Tuning a minibinder against a Jonquetella DUF501 protein

The starting design is a 64-residue helical minibinder that rests its first two helices against a DUF501 domain-containing protein from Jonquetella. All structures and binding effects here are predictions, and nothing has been measured.

Target sequence: MRGPFLGGRSVGSACRRIVEGQMASRRFNERALIGVGSYCSWGYPQVIVCRPLVGARPFPTSFWLTCPWLVKQCGCLESAGGVGQLEAFLADRGAQWRDYQRRYAAFRLSLLLPHQEAFLRRFCRPLWISIAKRGVGGLRTTELPSVKCLHLQVGAWLGMGEHPAQSWLSDSIGPIDCPDRACSRFEENVF

Starting binder: DEEVLLEDAKEFVKAFKEIIKKMKKHGISKEEIKKFKEEFVKFLKKHGLSDKLIKDVKKILKKL

Predicted complex (target, then binder):
């Protein structure tokens, strides 16, 4: 598992095609894609790294979960009450959670190009504050942990290489790789 | 990456137009709006937009 994406590297066309297939049922702006944050054991993207600003539109989720297996597992856990369970797990880890929010936001800021940062700071102050301050939860730094969805948390866990609730996430998710190499269906094998 | 910067500039102009519309609705003076437009043009020049594209942006801003 790789640590945080630290620099801009072009994503190859084969990788882009796989991600396009993984994201086909969702509204996703391909211009947001700047890297892969985690690969599964089969070699397919699990988590992608996204620009915090695409044009002038914010994209505050730096790590998007794209593995269909993991998306499905997150959905199942949410249906079984997983959001509330994770919030309960984090309730006595407030300091670690607040620190994680700051580190996630700092990572997101590091992905801004200089002209993007200058534009936001000078001409779009509310958007600048949103990008600079928000983490992976519906959280101000002084509030108790609040989790929007497990997809965001698993994406952050695998993309950042750590999470204050990673033991709970690992135990609850179980295997992080699909059993059947499912993403091979997104490879070109006819055309 | 020049292609990414060019697309950003187009989106920045679109966003800036909406900001100007809001400033007018809130009664911001014509002088303040003019200075803000000039600041935006300087920003685009500083970050590498060509003189030809700057002329196009100035035409767009004049219509606001």
């Amino acid at each position: 598992m790789r640590g945080p994406f630290l620099g801009g590297r072009s994503v190859g066309s084969a990788c882009r095609r796989i991600v396009e297939g993984q994201m086909a049922s969702r509204r996703f702006n391909e211009r947001a894609l700047i890297g892969v944050g985690s690969y599964c054991s089969w070699g397919y993207p699990q988590v992608i790294v996204c620009r915090p600003l695409v044009g002038a539109r914010p994209f505050p989720t730096s790590f998007w979960l794209t593995c269909p297996w993991l998306v499905k597992q997150c959905g199942c856990l949410e249906s079984a009450g997983g959001v509330g369970q994770l919030e309960a797990f984090l309730a006595d880890r407030g300091a670690q959670w607040r620190d994680y929010q700051r580190r996630y936001a700092a990572f997101r800021l590091s992905l801004l190009l200089p002209h993007q940062e200058a534009f936001l700071r000078r001409f779009c102050r509310p958007l600048w504050i949103s990008i600079a301050k928000r983490g992976v939860g519906g959280l101000r730094t002084t509030e108790l942990p609040s989790v929007k969805c497990l997809h965001l948390q698993v994406g952050a866990w695998l993309g950042m290489g750590e999470h204050p609730a990673q033991s709970w996430l690992s135990d609850s998710i179980g295997p992080i790789d699909c059993p059947d190499r499912a993403c091979s269906r997104f490879e070109e094998n006819v055309f | 990456d020049e292609e990414v910067l060019l697309e950003d500039a187009k989106e920045f102009v679109k966003a800036f137009k909406e900001i100007i519309k809001k400033m007018k609705k809130h009664g911001i003076s014509k002088e303040e709006i003019k200075k803000f437009k000039e600041e935006f043009v300087k920003f685009l020049k500083k970050h590498g937009l060509s003189d030809k594209l700057i002329k196009d942006v100035k035409k767009i801003l004049k219509k606001l």

The binder's first helix runs past the target's Arg31 and the loop holding Gly55 and Ala56. Both helices meet a target helix bearing His115, Phe119 and Phe123, largely through phenylalanines of their own. Each step makes substitutions in the parent, meaning the best binder so far, and is compared with it.

Step 1. F12K and H47L replace Phe12, which lies against the target's Gly55, His115, Gln116 and Phe119, and His47, which leans on target His115. The variant scores far below the parent and is dropped. No reliable binding mode emerges. Charged lysine plausibly suits this partly aromatic pocket poorly, though H47L may contribute.

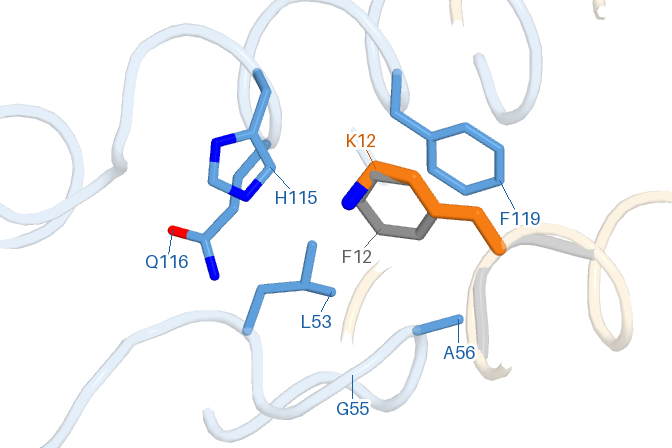
F12K overlaid on the parent's pose near target Gly55, His115 and Phe119, with the old side chain gray, the new one orange and target residues blue. Here and below, any dashes link polar atoms that lie close in one sampled model; the text counts only contacts that most of the models share.

Step 2. V4I, E7Q and A15V all fall in the first helix. Val4 grazes the target's Arg51 and Leu113, Glu7 forms a salt bridge with its Arg31, and Ala15 skims its Ala56 and Phe119. Together they are expected to enhance affinity, and this becomes the parent. Ile4 settles against Leu113 and Val15 against Phe119, probably filling gaps. Gln7 mostly releases Arg31, while the binder's Glu11 takes up that salt bridge and hydrogen-bonds to the Ala56 backbone. Binder Asp8 also gains a hydrogen bond to target Gln116.

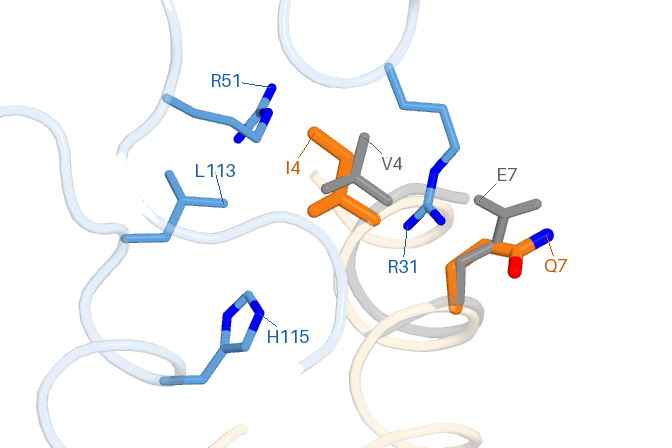
V4I and E7Q beside target Arg31, Arg51, Leu113 and His115.

Step 3. F12Y and V15A alter two residues touching target Phe119, with Phe12 also reaching Gly55 and His115. The score is about level, so the parent stays. Tyr12 adds a hydrogen bond to His115 and Ala15 still meets Phe119, but binder Asp8 loses its bonds to target Gly55 and Gln116. Gains and losses may cancel.

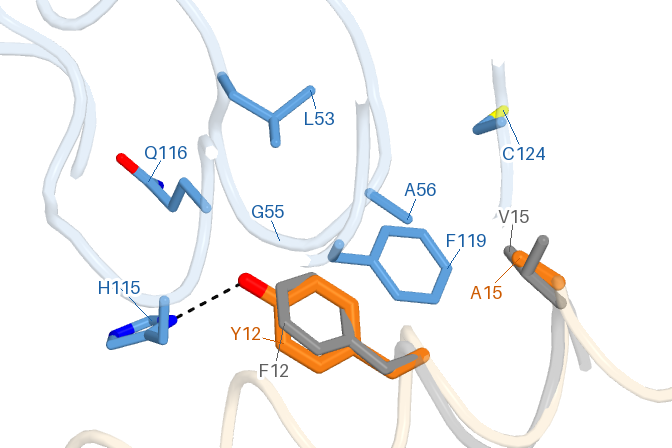
F12Y and V15A near target Gly55, His115 and Phe119.

Step 4. E11Y replaces the glutamate linking target Arg31 and the Ala56 backbone, and F40Y adds a hydroxyl to a ring lying against target Phe119 and Phe123. Predicted affinity falls sharply, and the pair is discarded. The binder cannot be placed with confidence. Losing the carboxylate or burying a hydroxyl could each be responsible.

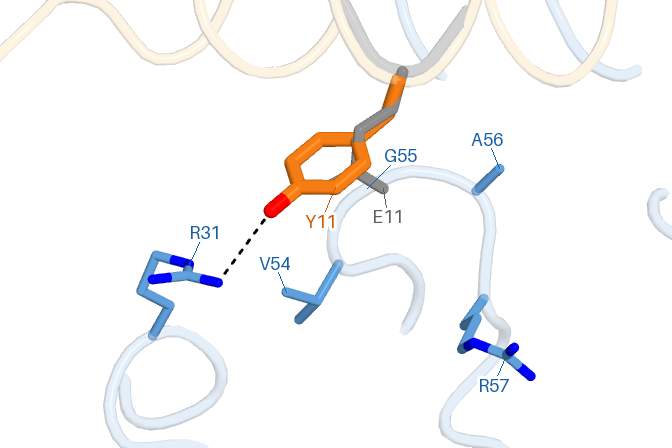
E11Y beside target Arg31, Gly55 and Ala56.

Step 5. I4K and H47F change Ile4, which contacts target Leu113, and His47, which sits against target Pro114 and His115. This scores below the parent and is set aside. Phe47 extends to target Ala118, but Lys4 only brushes Leu113 and binder Asp8 loses its bond to target Gln116. Weaker nonpolar contact at position 4 is one possible cause.

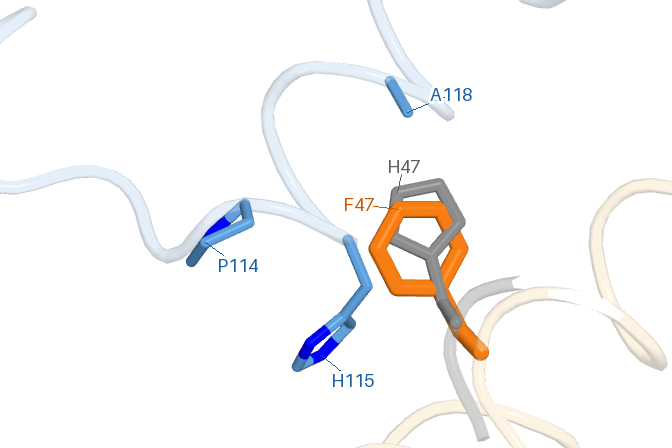
H47F next to target Pro114, His115 and Ala118.

Step 6. K14P alters a lysine with no lasting target contact, and F36T removes a ring that touches target Phe123. The pair is expected to reduce affinity and is not kept. Thr36 hardly reaches Phe123, and binder Glu39 loses contact with it too. Proline can also strain a helix, but the cause cannot be assigned.

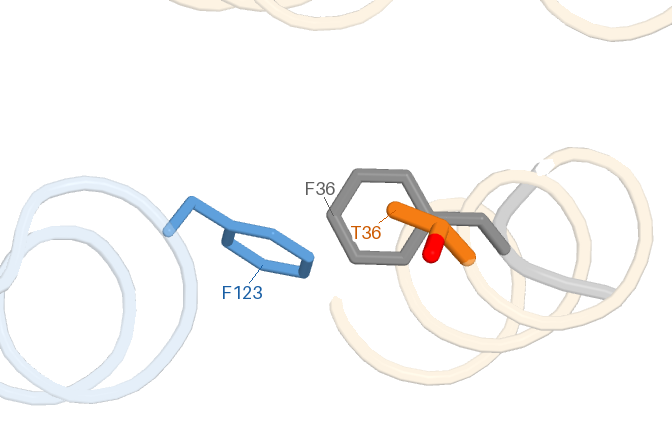
F36T beside target Phe123.

Step 7. F12W and F36Y enlarge the rings facing target Gly55, His115 and Phe119 (Phe12) and Phe123 (Phe36). The parent holds, as the variant scores below it. Trp12 hydrogen-bonds to the Gly55 backbone and Tyr36 keeps Phe123, yet the binder's Val15 and Phe40 both leave Phe119. The extra bulk may push neighbours away.

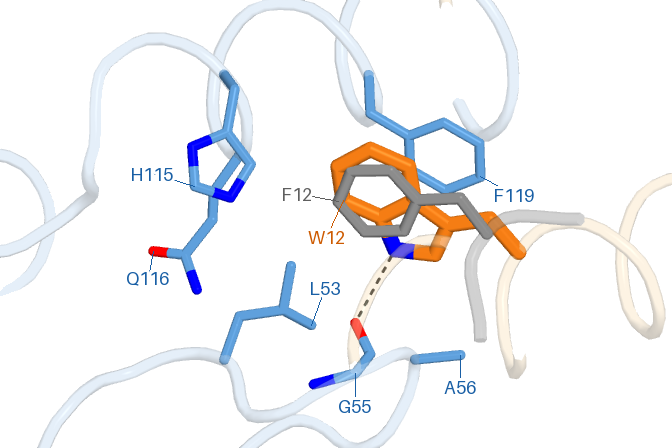
F12W among target Gly55, His115, Gln116 and Phe119.

Step 8. E38D shortens a residue with no persistent target contact, and F43L changes one lying across target Ala118, Phe119 and Phe123. Scoring above the parent, this variant replaces it. Leu43 keeps the same partners, while binder Ile19 now reaches Phe123 and binder Phe36 meets target Arg122. The smaller leucine may allow a closer fit, though it is not tested alone.

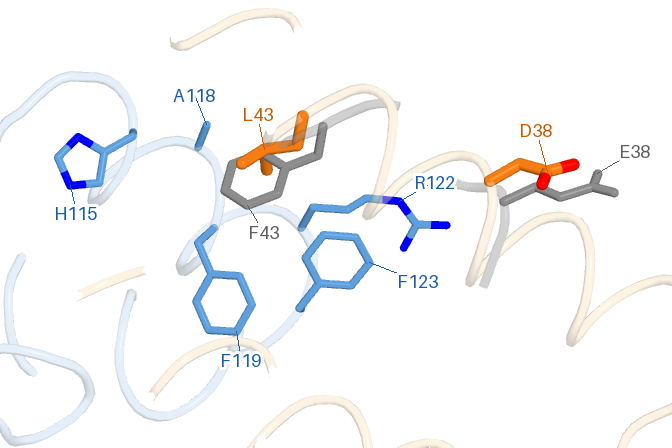
F43L and E38D, with target Ala118, Phe119, Arg122 and Phe123.

Step 9. L5E replaces a leucine against target His115, and E11H replaces the glutamate that touches target Gly55 and bonds to the Ala56 backbone. Affinity is expected to drop steeply, so neither is retained. Glu5 leaves His115, and His11 stays by the loop without the hydrogen bond. Binder Asp8 loses its bonds to target Gly55 and Gln116, suggesting a wider disturbance of the polar network.

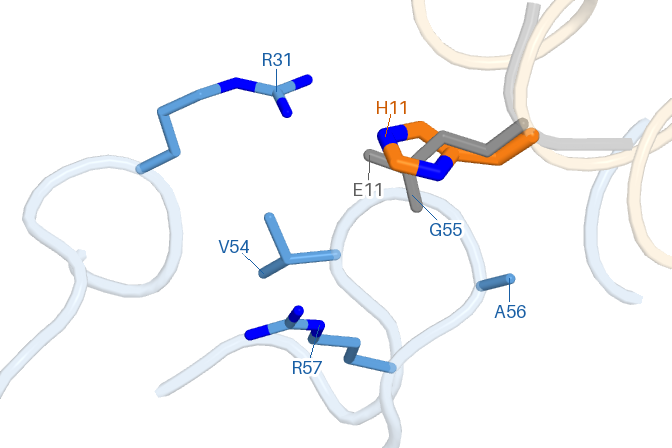
E11H near target Arg31, Gly55 and Ala56.

Step 10. F16V and F36T shrink two rings that contact target Phe123, with Phe36 also touching Arg122. The combination is expected to enhance affinity and becomes the parent. Val16 meets both target Phe119 and Phe123, while Thr36 makes only glancing contact. Less crowding may let the target's rings nestle in. F36T also appears in the lower-scoring step 6, so its company evidently matters.

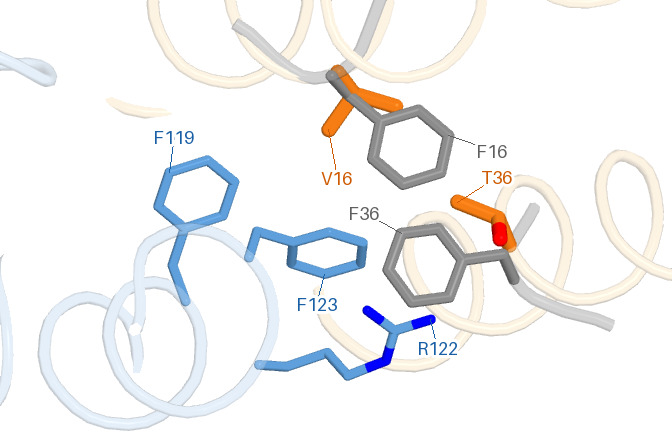
F36T and F16V around target Phe119, Arg122 and Phe123.

Step 11. E11D, F12H and L43H come together. Glu11 ties target Arg31 to the Gly55–Ala56 loop, Phe12 touches target Leu53, His115 and Phe119, and Leu43 covers target Ala118, Phe119 and Phe123. The variant scores below the parent and is dropped. Asp11 retains only Gly55, apparently too short for its other partners, although binder Asp8 picks up Arg31. His12 bonds to the Gly55 backbone but loses Leu53 and His115. His43 keeps its partners and adds His115, though it brings polarity to a greasy patch.

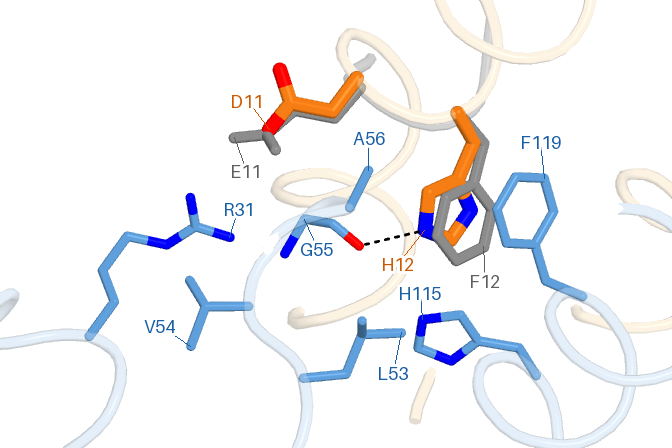
F12H and E11D near target Arg31, Gly55, Ala56 and Phe119.

Step 12. K14P, K30P and I54V fall one in each binder helix, at positions with no sustained target contact. Predicted affinity is essentially unchanged, and the parent remains. The new residues also stay clear of the interface. Pro14 seems tolerated here, so it is no simple explanation for step 6.

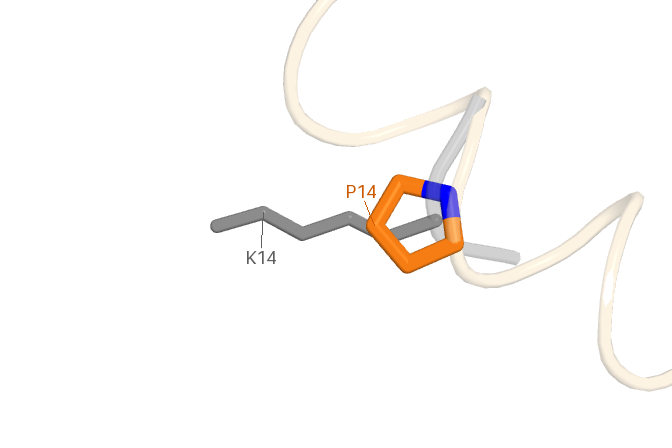
K14P, with no target residue near enough to draw.

Step 13. E39D shortens the salt-bridge partner of target Arg122, and H47S removes the ring against target Pro114 and His115. The result scores far below the parent and is discarded. With no dependable complex to inspect, lost reach at both sites is only a guess.

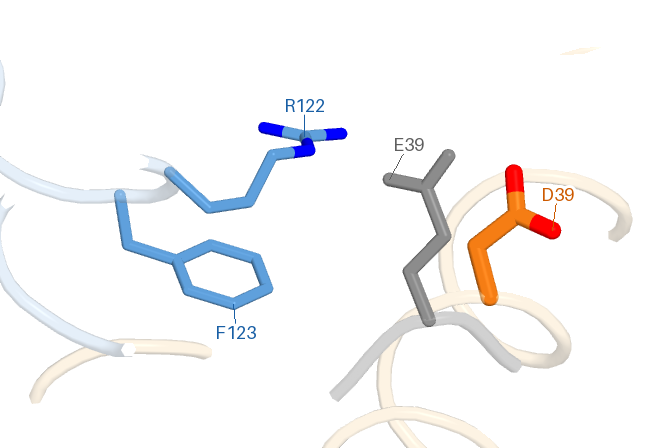
E39D overlaid on the parent's pose beside target Arg122 and Phe123.

Step 14. D8E lengthens the aspartate that hydrogen-bonds to the target's Gly55 backbone, His115 and Gln116, while E11Y replaces the partner of its Arg31 and Ala56. This is expected to reduce affinity greatly, and the parent stands. The binder's placement becomes uncertain, perhaps because both polar anchors are disturbed at once.

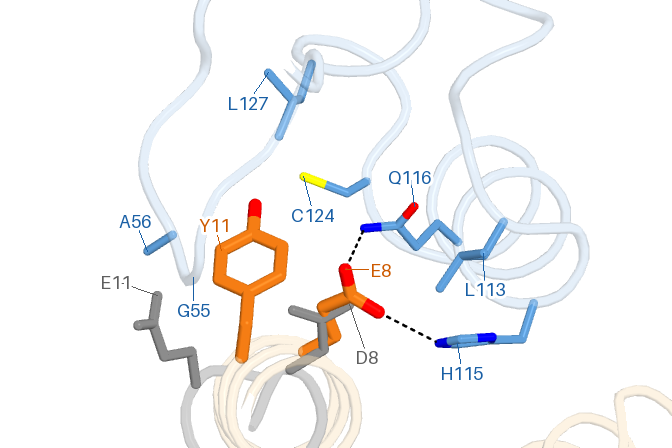
E11Y and D8E, with target Gly55, Ala56, His115 and Gln116.

Step 15. E11L changes the glutamate bonded to target Arg31 and Ala56, and I19V trims an isoleucine touching target Phe123. The score lands far below the parent's, so both are dropped. Leu11 touches only target Gly55 and cannot make the polar bonds. Val19 scarcely reaches Phe123, and binder Leu43 loses it too, so both patches probably suffer.

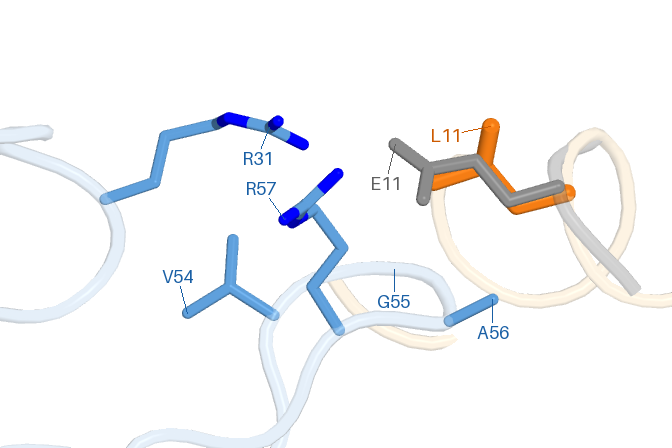
E11L beside target Arg31, Gly55 and Ala56.

Step 16. D8E and I19L alter the aspartate bonded to target Gly55, His115 and Gln116 and the isoleucine against target Phe123. A large loss of affinity is predicted, and the parent is kept. Leu19 still contacts Phe123, and Glu8 still bonds to His115 and Gln116. However, Glu8 loses Gly55 and binder Ile4 leaves target Leu113, suggesting that the longer acid fits poorly.

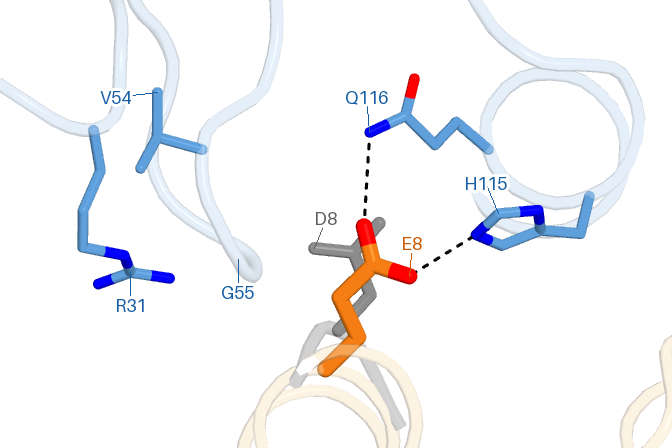
D8E near target Gly55, His115 and Gln116.

Step 17. E2L changes a residue that makes no regular target contact, and F12M replaces the ring against target Leu53, His115 and Phe119. The variant scores about the same and is not adopted. Leu2 stays off the interface, and Met12 keeps His115 and Phe119, suggesting that an aromatic ring is optional here.

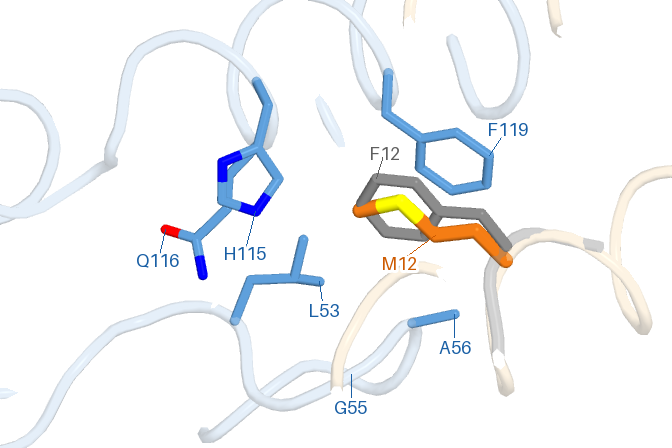
F12M among target Leu53, His115 and Phe119.

The best design is the one from step 10, carrying V4I, E7Q, A15V, F16V, F36T, E38D and F43L. It scores far above the start, with a confidently modelled interface.

Final binder: DEEILLQDAKEFVKVVKEIIKKMKKHGISKEEIKKTKDEFVKLLKKHGLSDKLIKDVKKILKKL

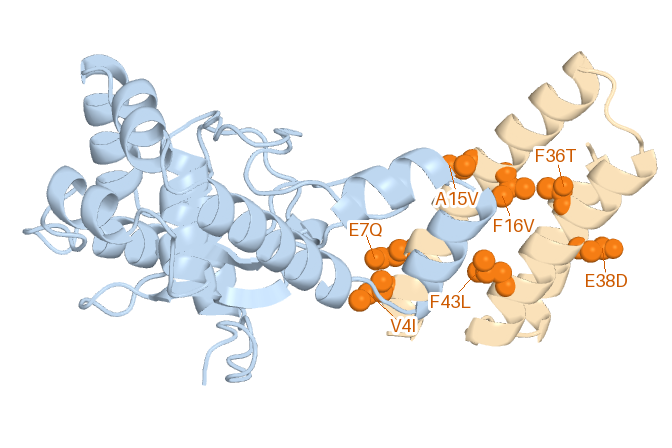
The final complex, with the target pale blue, the binder pale orange and side chains that differ from the start as orange spheres.

The predictions favor two precisely sized acids: binder Asp8 for the target's Gly55, His115 and Gln116, and Glu11 for its Arg31 and Ala56 backbone. Every variant changing either scores lower, though always with other substitutions present.

Around target Phe119 and Phe123, they favor moderate nonpolar side chains, the binder's Val15, Val16, Ile19 and Leu43, alongside Phe40, with no need for a ring at position 36. Position 12 appears to accept phenylalanine, tyrosine or methionine, whereas variants with lysine, histidine or tryptophan fare worse.

At the edges, the favored binder holds Ile4 against target Leu113, Leu5 and His47 against target His115, and Glu39 paired with target Arg122. The modelling argues against shortening those last two together, putting charges on the nonpolar contacts, and adding bulk to the aromatic patch.